Antibody variants against the sulfurtransferase TusA

The target is TusA from Gammaproteobacteria: MTNHPERVSVQPRAGVLSADVTVDARQLPCPQPLLLMRRALRAQAPGTLLEVLATDPGSWRDFHSFARLSGTQLVRAEEREDHYCYWLRASE

The starting Fv, with heavy (H:) and light (L:) chains each numbered sequentially: VH: EVQLVQSGAEVKKPGASVKVSCKASGYTFTSALMHWVRQAPGQGLEWIGYINPSRGTTTYARKFQGRVTMTADTSTSTVYMELSSLRSEDTAVYYCAREEFMTLYDLWYWGQGTLVTVSS VL: DVQVTQSPSSLSASVGDRVTITCRSSQSNDILNIINYFSWYLHKPGKAPQLLIYEASSRASGVPDRFSGSGSGTDFTLTISSLQPEDFATYYCQQDYRFPLTFGQGTKVEIK

All structures and outcomes here are computed predictions, not measurements.

The first mutant carries H:Glu99 to Gln and L:Phe99 to Tyr. Its predicted grip on the target is tightened. Neither old residue makes a steady contact; H:Gln99 now grazes target Arg61, while L:Tyr99 still has no partner. The pose shifts, settling H:Phe101 against target Pro57, Gly58 and Arg61. In exchange, H:Leu104 and H:Tyr105 lose their contacts with that arginine, and L:Ile35 leaves target Leu69. The reseating may explain the gain, though neither replacement can take sole credit. This mutant becomes the parent sequence.

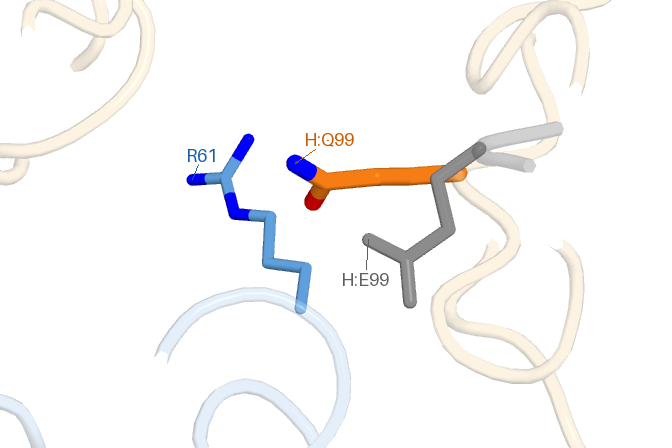
H:Glu99 to Gln near target Arg61, with the old binder laid onto the new pose, the old side chain gray, the new one orange and the target blue. Throughout, dashed lines are the polar contacts of just the one model drawn; the text goes by what most predictions agree on, which may be fewer bonds.

The mutant with L:Tyr37 to Asn and L:Glu55 to Ser is built from the parent sequence. It is predicted to be the weaker binder and is dropped. In the parent, L:Tyr37 rests on target Arg61 and hydrogen-bonds to Asp62 and to the backbone of both. L:Glu55 hydrogen-bonds to target Ser65 and forms a salt bridge with Arg68. The mutant has no reliable pose, but its shorter, neutral side chains probably cannot maintain this network.

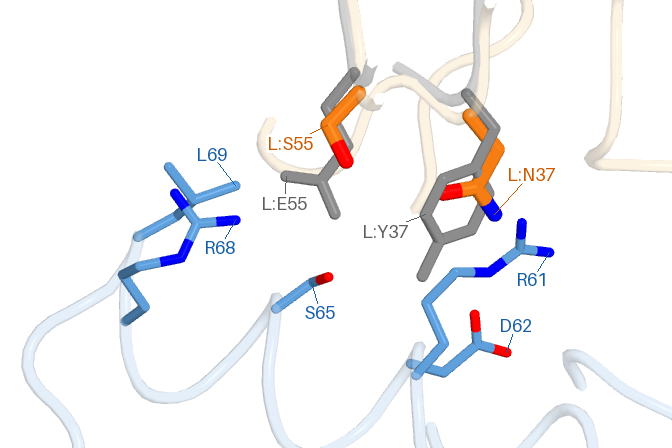
L:Tyr37 to Asn and L:Glu55 to Ser, with target Arg61, Asp62, Ser65 and Arg68.

With H:Glu100 to Asp and L:Tyr97 to Arg, the computed affinity is higher than that of the parent sequence. Neither acid at H:100 has a steady target contact. L:Tyr97 lies against target Cys30 and Pro31, whereas the arginine only brushes Pro31, and L:Tyr37 loses its bond to the target Arg61 backbone. These contacts do not explain the gain. Both replacements are carried forward.

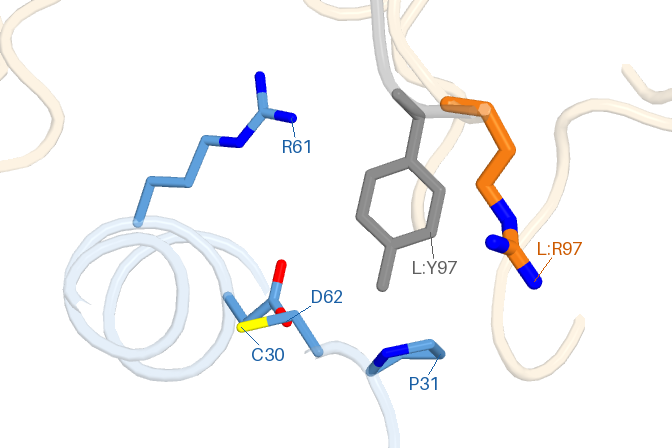
L:Tyr97 to Arg, with target Cys30, Pro31, Arg61 and Asp62.

The binder is next altered by H:Phe101 to Tyr and H:Met102 to Phe. Its modelled grip loosens, so the parent stands. H:Phe101 covers target Pro57, Gly58 and Arg61, but the tyrosine keeps only Arg61. H:Met102 reaches target Trp60, Glu79 and Tyr84, while the phenylalanine misses Glu79. An added hydroxyl and a rigid ring in place of a flexible chain may together fit this surface less closely.

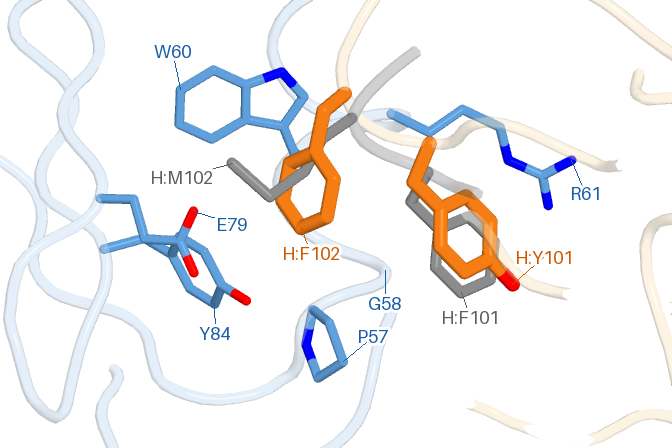
H:Phe101 to Tyr and H:Met102 to Phe, with target Pro57, Gly58, Trp60, Arg61, Glu79 and Tyr84.

Built from the same parent, the mutant with H:Thr57 to Ser and H:Asp106 to Glu is predicted to be a much weaker binder and is discarded. H:57 has no steady contact in either form, while H:106 goes from none to skimming target Arg61. The pose shifts: L:Ile34 gains target Ser70, but H:Phe101 loses target Gly58 and Arg61, and L:Asp96 loses its salt bridge to that arginine. The longer acid may disturb the arrangement around it.

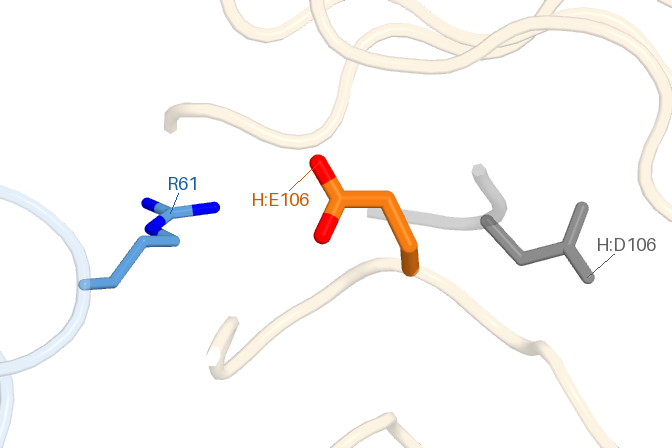
H:Asp106 to Glu beside target Arg61.

For H:Phe101 to Met with L:Ile35 to His, the expected affinity is far lower, and the parent is retained. The replacements remove the ring lying on target Pro57, Gly58 and Arg61 and put a polar group where isoleucine meets target Ser65 and Phe66. Poorer packing at both patches is plausible, but the mutant cannot be placed with confidence.

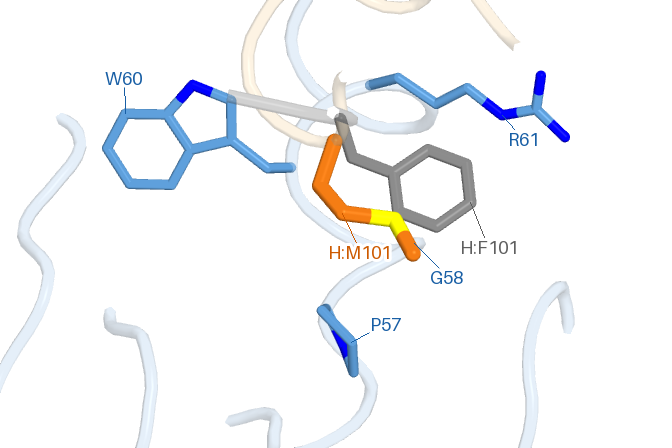
H:Phe101 to Met, laid onto the parent's pose, with target Pro57, Gly58, Trp60 and Arg61.

Changing H:Phe101 to Tyr and H:Leu104 to Pro loosens the predicted grip, and neither is kept. The tyrosine holds target Pro57 and Gly58 but gives up Arg61. H:Leu104 leans on target His64, whereas proline finds no lasting contact and may also constrain the loop. A new contact between L:Ile34 and target Ser70 apparently does not compensate.

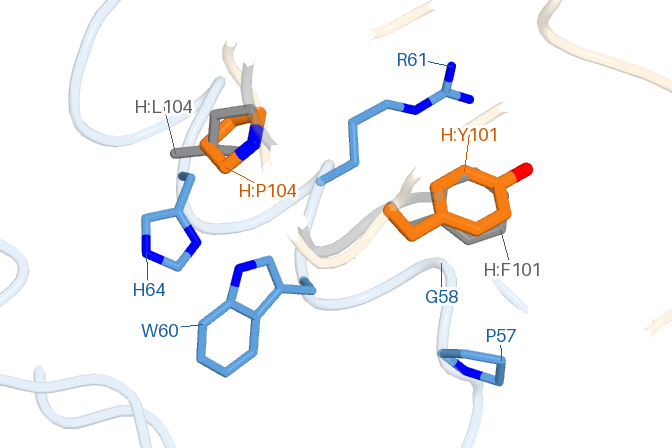
H:Phe101 to Tyr and H:Leu104 to Pro, with target Pro57, Gly58, Arg61 and His64.

The next mutant combines L:Ile31 to Asn with L:Leu32 to Val. It is modelled as by far the weaker binder and is set aside. In the parent, L:Ile31 sits on target Pro31, and L:Leu32 nestles among target Leu34, Leu35, Arg38 and Phe66. No dependable pose emerges, but a polar amide and a shorter valine would likely cover this largely nonpolar patch poorly.

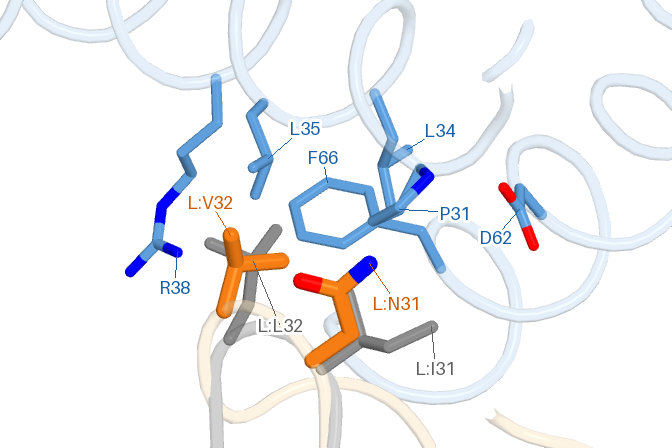
L:Ile31 to Asn and L:Leu32 to Val, laid onto the parent's pose, with target Pro31, Leu34, Leu35, Arg38 and Phe66.

With L:Ile34 to Glu and L:Glu55 to Gln, the computed affinity falls far below that of the parent sequence, which stays. One replacement brings a charge to the site touching target Phe66 and Leu69; the other removes the charge paired with target Arg68. Either could be costly, and the mutant's pose is too uncertain to show new contacts.

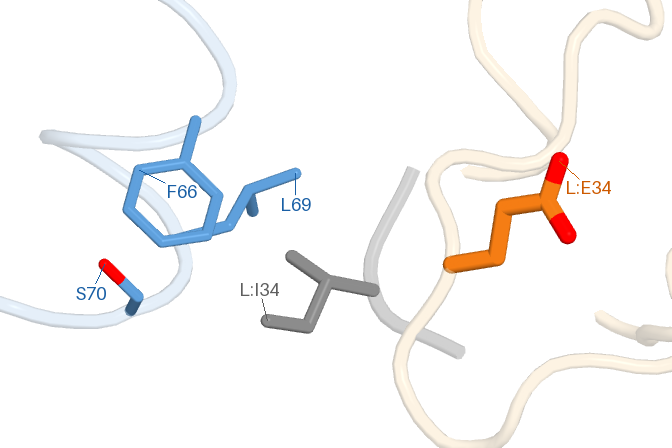
L:Ile34 to Glu, laid onto the parent's pose, with target Phe66, Leu69 and Ser70.

The binder is altered by H:Asp106 to Glu and the reversion L:Tyr99 to Phe. Its predicted grip is loosened, and the pair is dropped. Neither position contacts the target steadily before or after, so the effect seems indirect. H:Phe101 comes off target Pro57, Gly58 and Arg61, while H:Met102, H:Leu104 and H:Tyr105 pick up target His64, Pro57 and Arg61, respectively. Both mutants with H:Glu106 thus lose packing by H:Phe101.

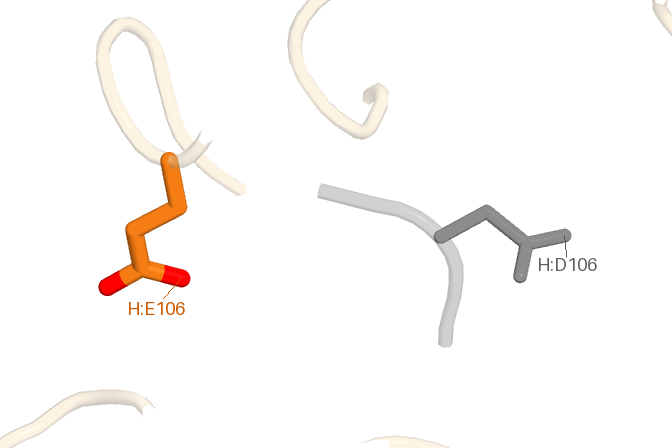
H:Asp106 to Glu, with the old binder laid onto the new pose and no target residue close enough to draw.

The mutant with H:Thr57 to Ser and H:Leu107 to Ser is built from the parent sequence. It is predicted to be a much stronger binder and becomes the new parent. Neither position has a steady target contact in either form, so the contacts offer no explanation. A small polar residue at H:107 might help the CDR-H3 loop settle. H:Ser57 also appears in an earlier, much poorer mutant, but neither replacement is tested alone.

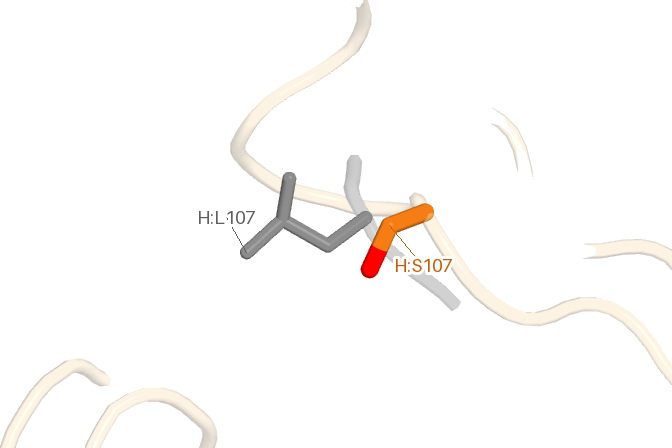
H:Leu107 to Ser, with no target residue near enough to show.

For H:Phe101 to Tyr with H:Met102 to Gly, the expected affinity is far lower than that of the new parent, which is retained. The pose shifts, and H:101 trades target Pro57, Gly58 and Arg61 for Trp60. Glycine scarcely reaches target Trp60, where methionine spans Trp60, Glu79 and Tyr84. Losing that side chain probably both removes packing and makes the loop floppier.

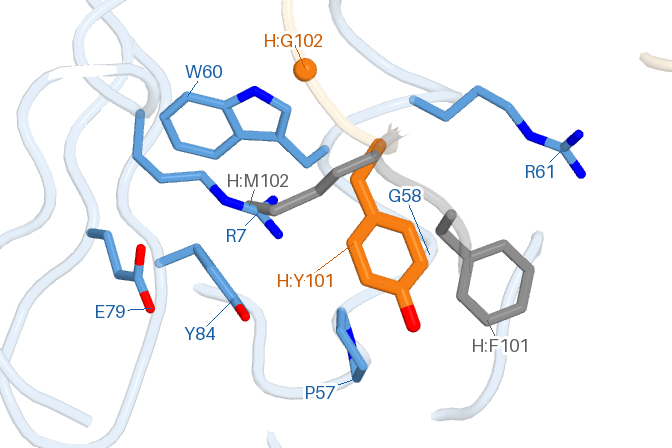
H:Phe101 to Tyr and H:Met102 to Gly, with target Pro57, Gly58, Trp60, Arg61, Glu79 and Tyr84.

The binder next takes H:Phe101 to Tyr and L:Ile34 to Phe. Its modelled grip loosens greatly, and the mutant is discarded. H:101 still meets target Pro57, Gly58 and Arg61, and L:34 still meets target Phe66, Leu69 and Ser70. The unchanged partners leave the loss unexplained, although larger side chains may touch the same residues while fitting less well.

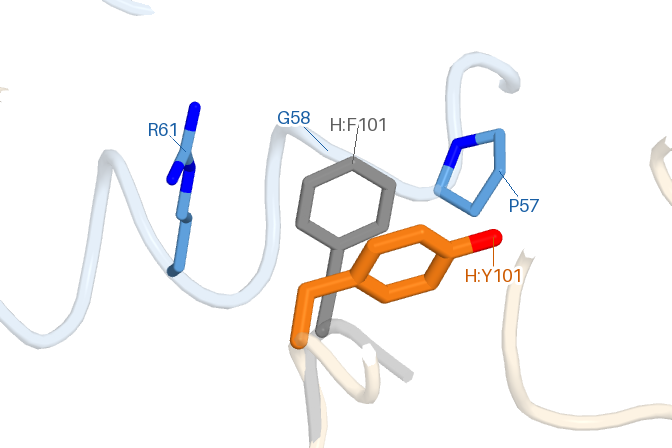
H:Phe101 to Tyr, with target Pro57, Gly58 and Arg61.

A mutant pairing H:Phe101 to Met with L:Tyr37 to Glu is computed to be a far weaker binder and is not kept. It adopts a different pose. H:101 leaves target Pro57, Gly58 and Arg61 for Arg39 and Ala43, while L:37 swaps its hydrogen bonds with target Arg61 and Asp62 for salt bridges with Arg38 and Arg42. Repulsion between the glutamate and target Asp62 may disfavor the original site, and the new salt bridges seem a poor substitute.

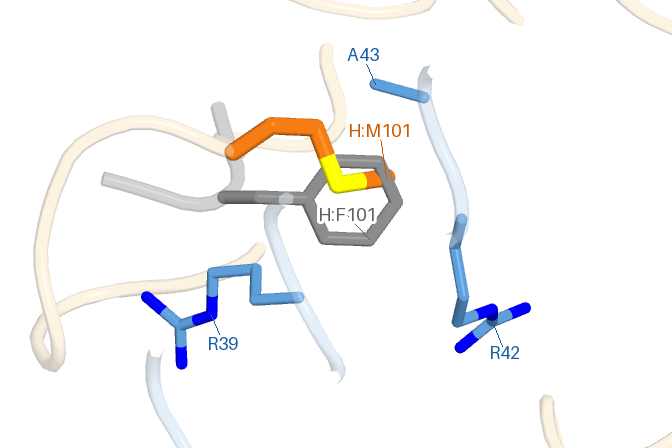
H:Phe101 to Met, with the old binder laid onto the new pose, near target Arg39, Arg42 and Ala43.

With L:Asn33 to Gly and the reversion L:Arg97 to Tyr, the predicted affinity is lower, so the parent sequence stands. L:33 makes no steady contact either way, and both residues at L:97 rest on target Pro31. However, L:Ile31 loses its hold on that proline, perhaps because a nearby glycine relaxes the CDR-L1 loop.

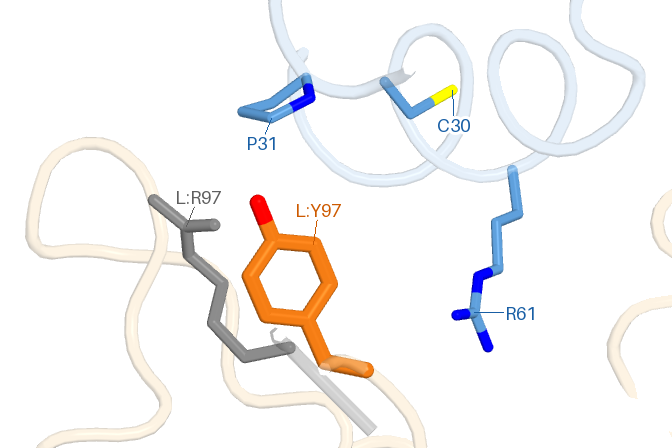
L:Arg97 to Tyr, with target Cys30, Pro31 and Arg61.

The binder is altered by H:Leu33 to Phe and L:Glu55 to Asp. Its computed grip slackens, and neither replacement is adopted. The phenylalanine presses on target Pro57, which leucine only brushes. Aspartate preserves the salt bridge with target Arg68 but loses the hydrogen bond to Ser65, suggesting that reach matters at L:55 as well as charge.

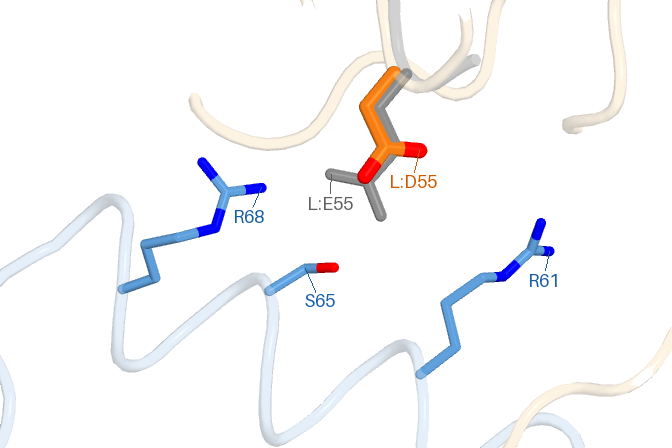
L:Glu55 to Asp, with target Arg61, Ser65 and Arg68.

The mutant with L:Ile31 to Trp and L:Glu55 to Phe is predicted to be much the weaker binder and is dropped. It yields no trustworthy pose. Tryptophan may be too bulky where isoleucine meets target Pro31, and phenylalanine can reproduce neither the hydrogen bond to target Ser65 nor the salt bridge to Arg68.

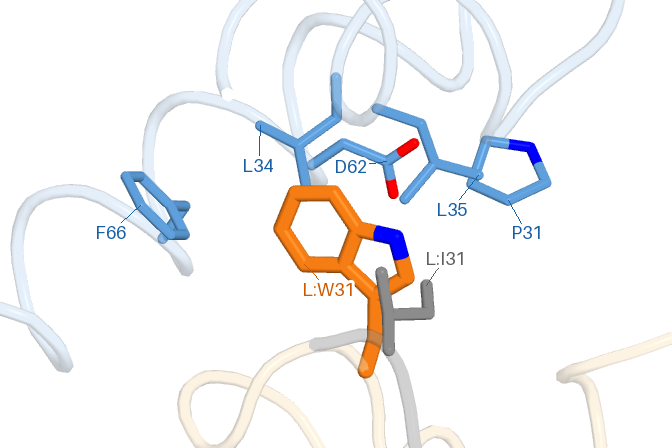
L:Ile31 to Trp, laid onto the parent's pose, with target Pro31, Leu34, Leu35 and Phe66.

The best design carries H:Thr57 to Ser, H:Glu99 to Gln, H:Glu100 to Asp, H:Leu107 to Ser, L:Tyr97 to Arg and L:Phe99 to Tyr. It is predicted to bind far better than the start, with a confidently modelled interface.

Its sequence is: VH: EVQLVQSGAEVKKPGASVKVSCKASGYTFTSALMHWVRQAPGQGLEWIGYINPSRGSTTYARKFQGRVTMTADTSTSTVYMELSSLRSEDTAVYYCARQDFMTLYDSWYWGQGTLVTVSS VL: DVQVTQSPSSLSASVGDRVTITCRSSQSNDILNIINYFSWYLHKPGKAPQLLIYEASSRASGVPDRFSGSGSGTDFTLTISSLQPEDFATYYCQQDRRYPLTFGQGTKVEIK

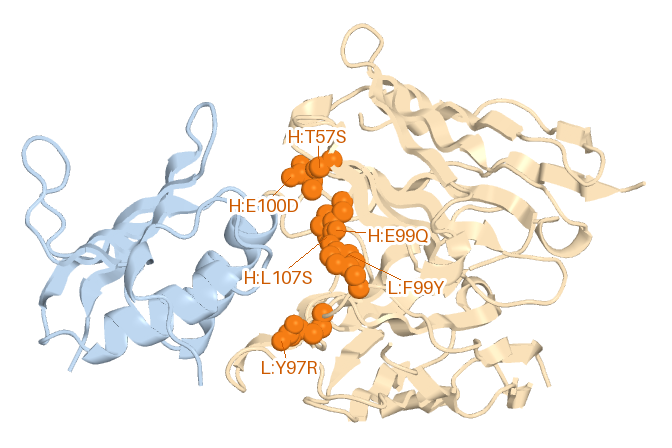
The final complex, with the target pale blue, the binder pale orange and side chains that differ from the start as orange spheres.

Against TusA, the predictions favor aliphatic packing from CDR-L1: L:Ile31 on target Pro31, L:Leu32 among target Leu34, Leu35, Arg38 and Phe66, and L:Ile34 and L:Ile35 around that same phenylalanine. From CDR-H3, they favor phenylalanine at H:101 over target Pro57, Gly58 and Arg61, and flexible methionine at H:102 against target Trp60, Glu79 and Tyr84. The preferred polar partners are L:Tyr37 for target Arg61 and Asp62, L:Asp96 for target Arg61, and the long acid L:Glu55 for target Ser65 and Arg68.

Because replacements come in pairs, each preference is an inference. The predicted gains arise at positions with little or no direct contact, while the core side chains stay as they are. The predictions disfavor mutants that make the aliphatic CDR-L1 contacts polar, smaller or bulkier, replace L:Tyr37, L:Glu55 or H:Met102, put tyrosine or methionine at H:101, or lengthen H:Asp106 to Glu.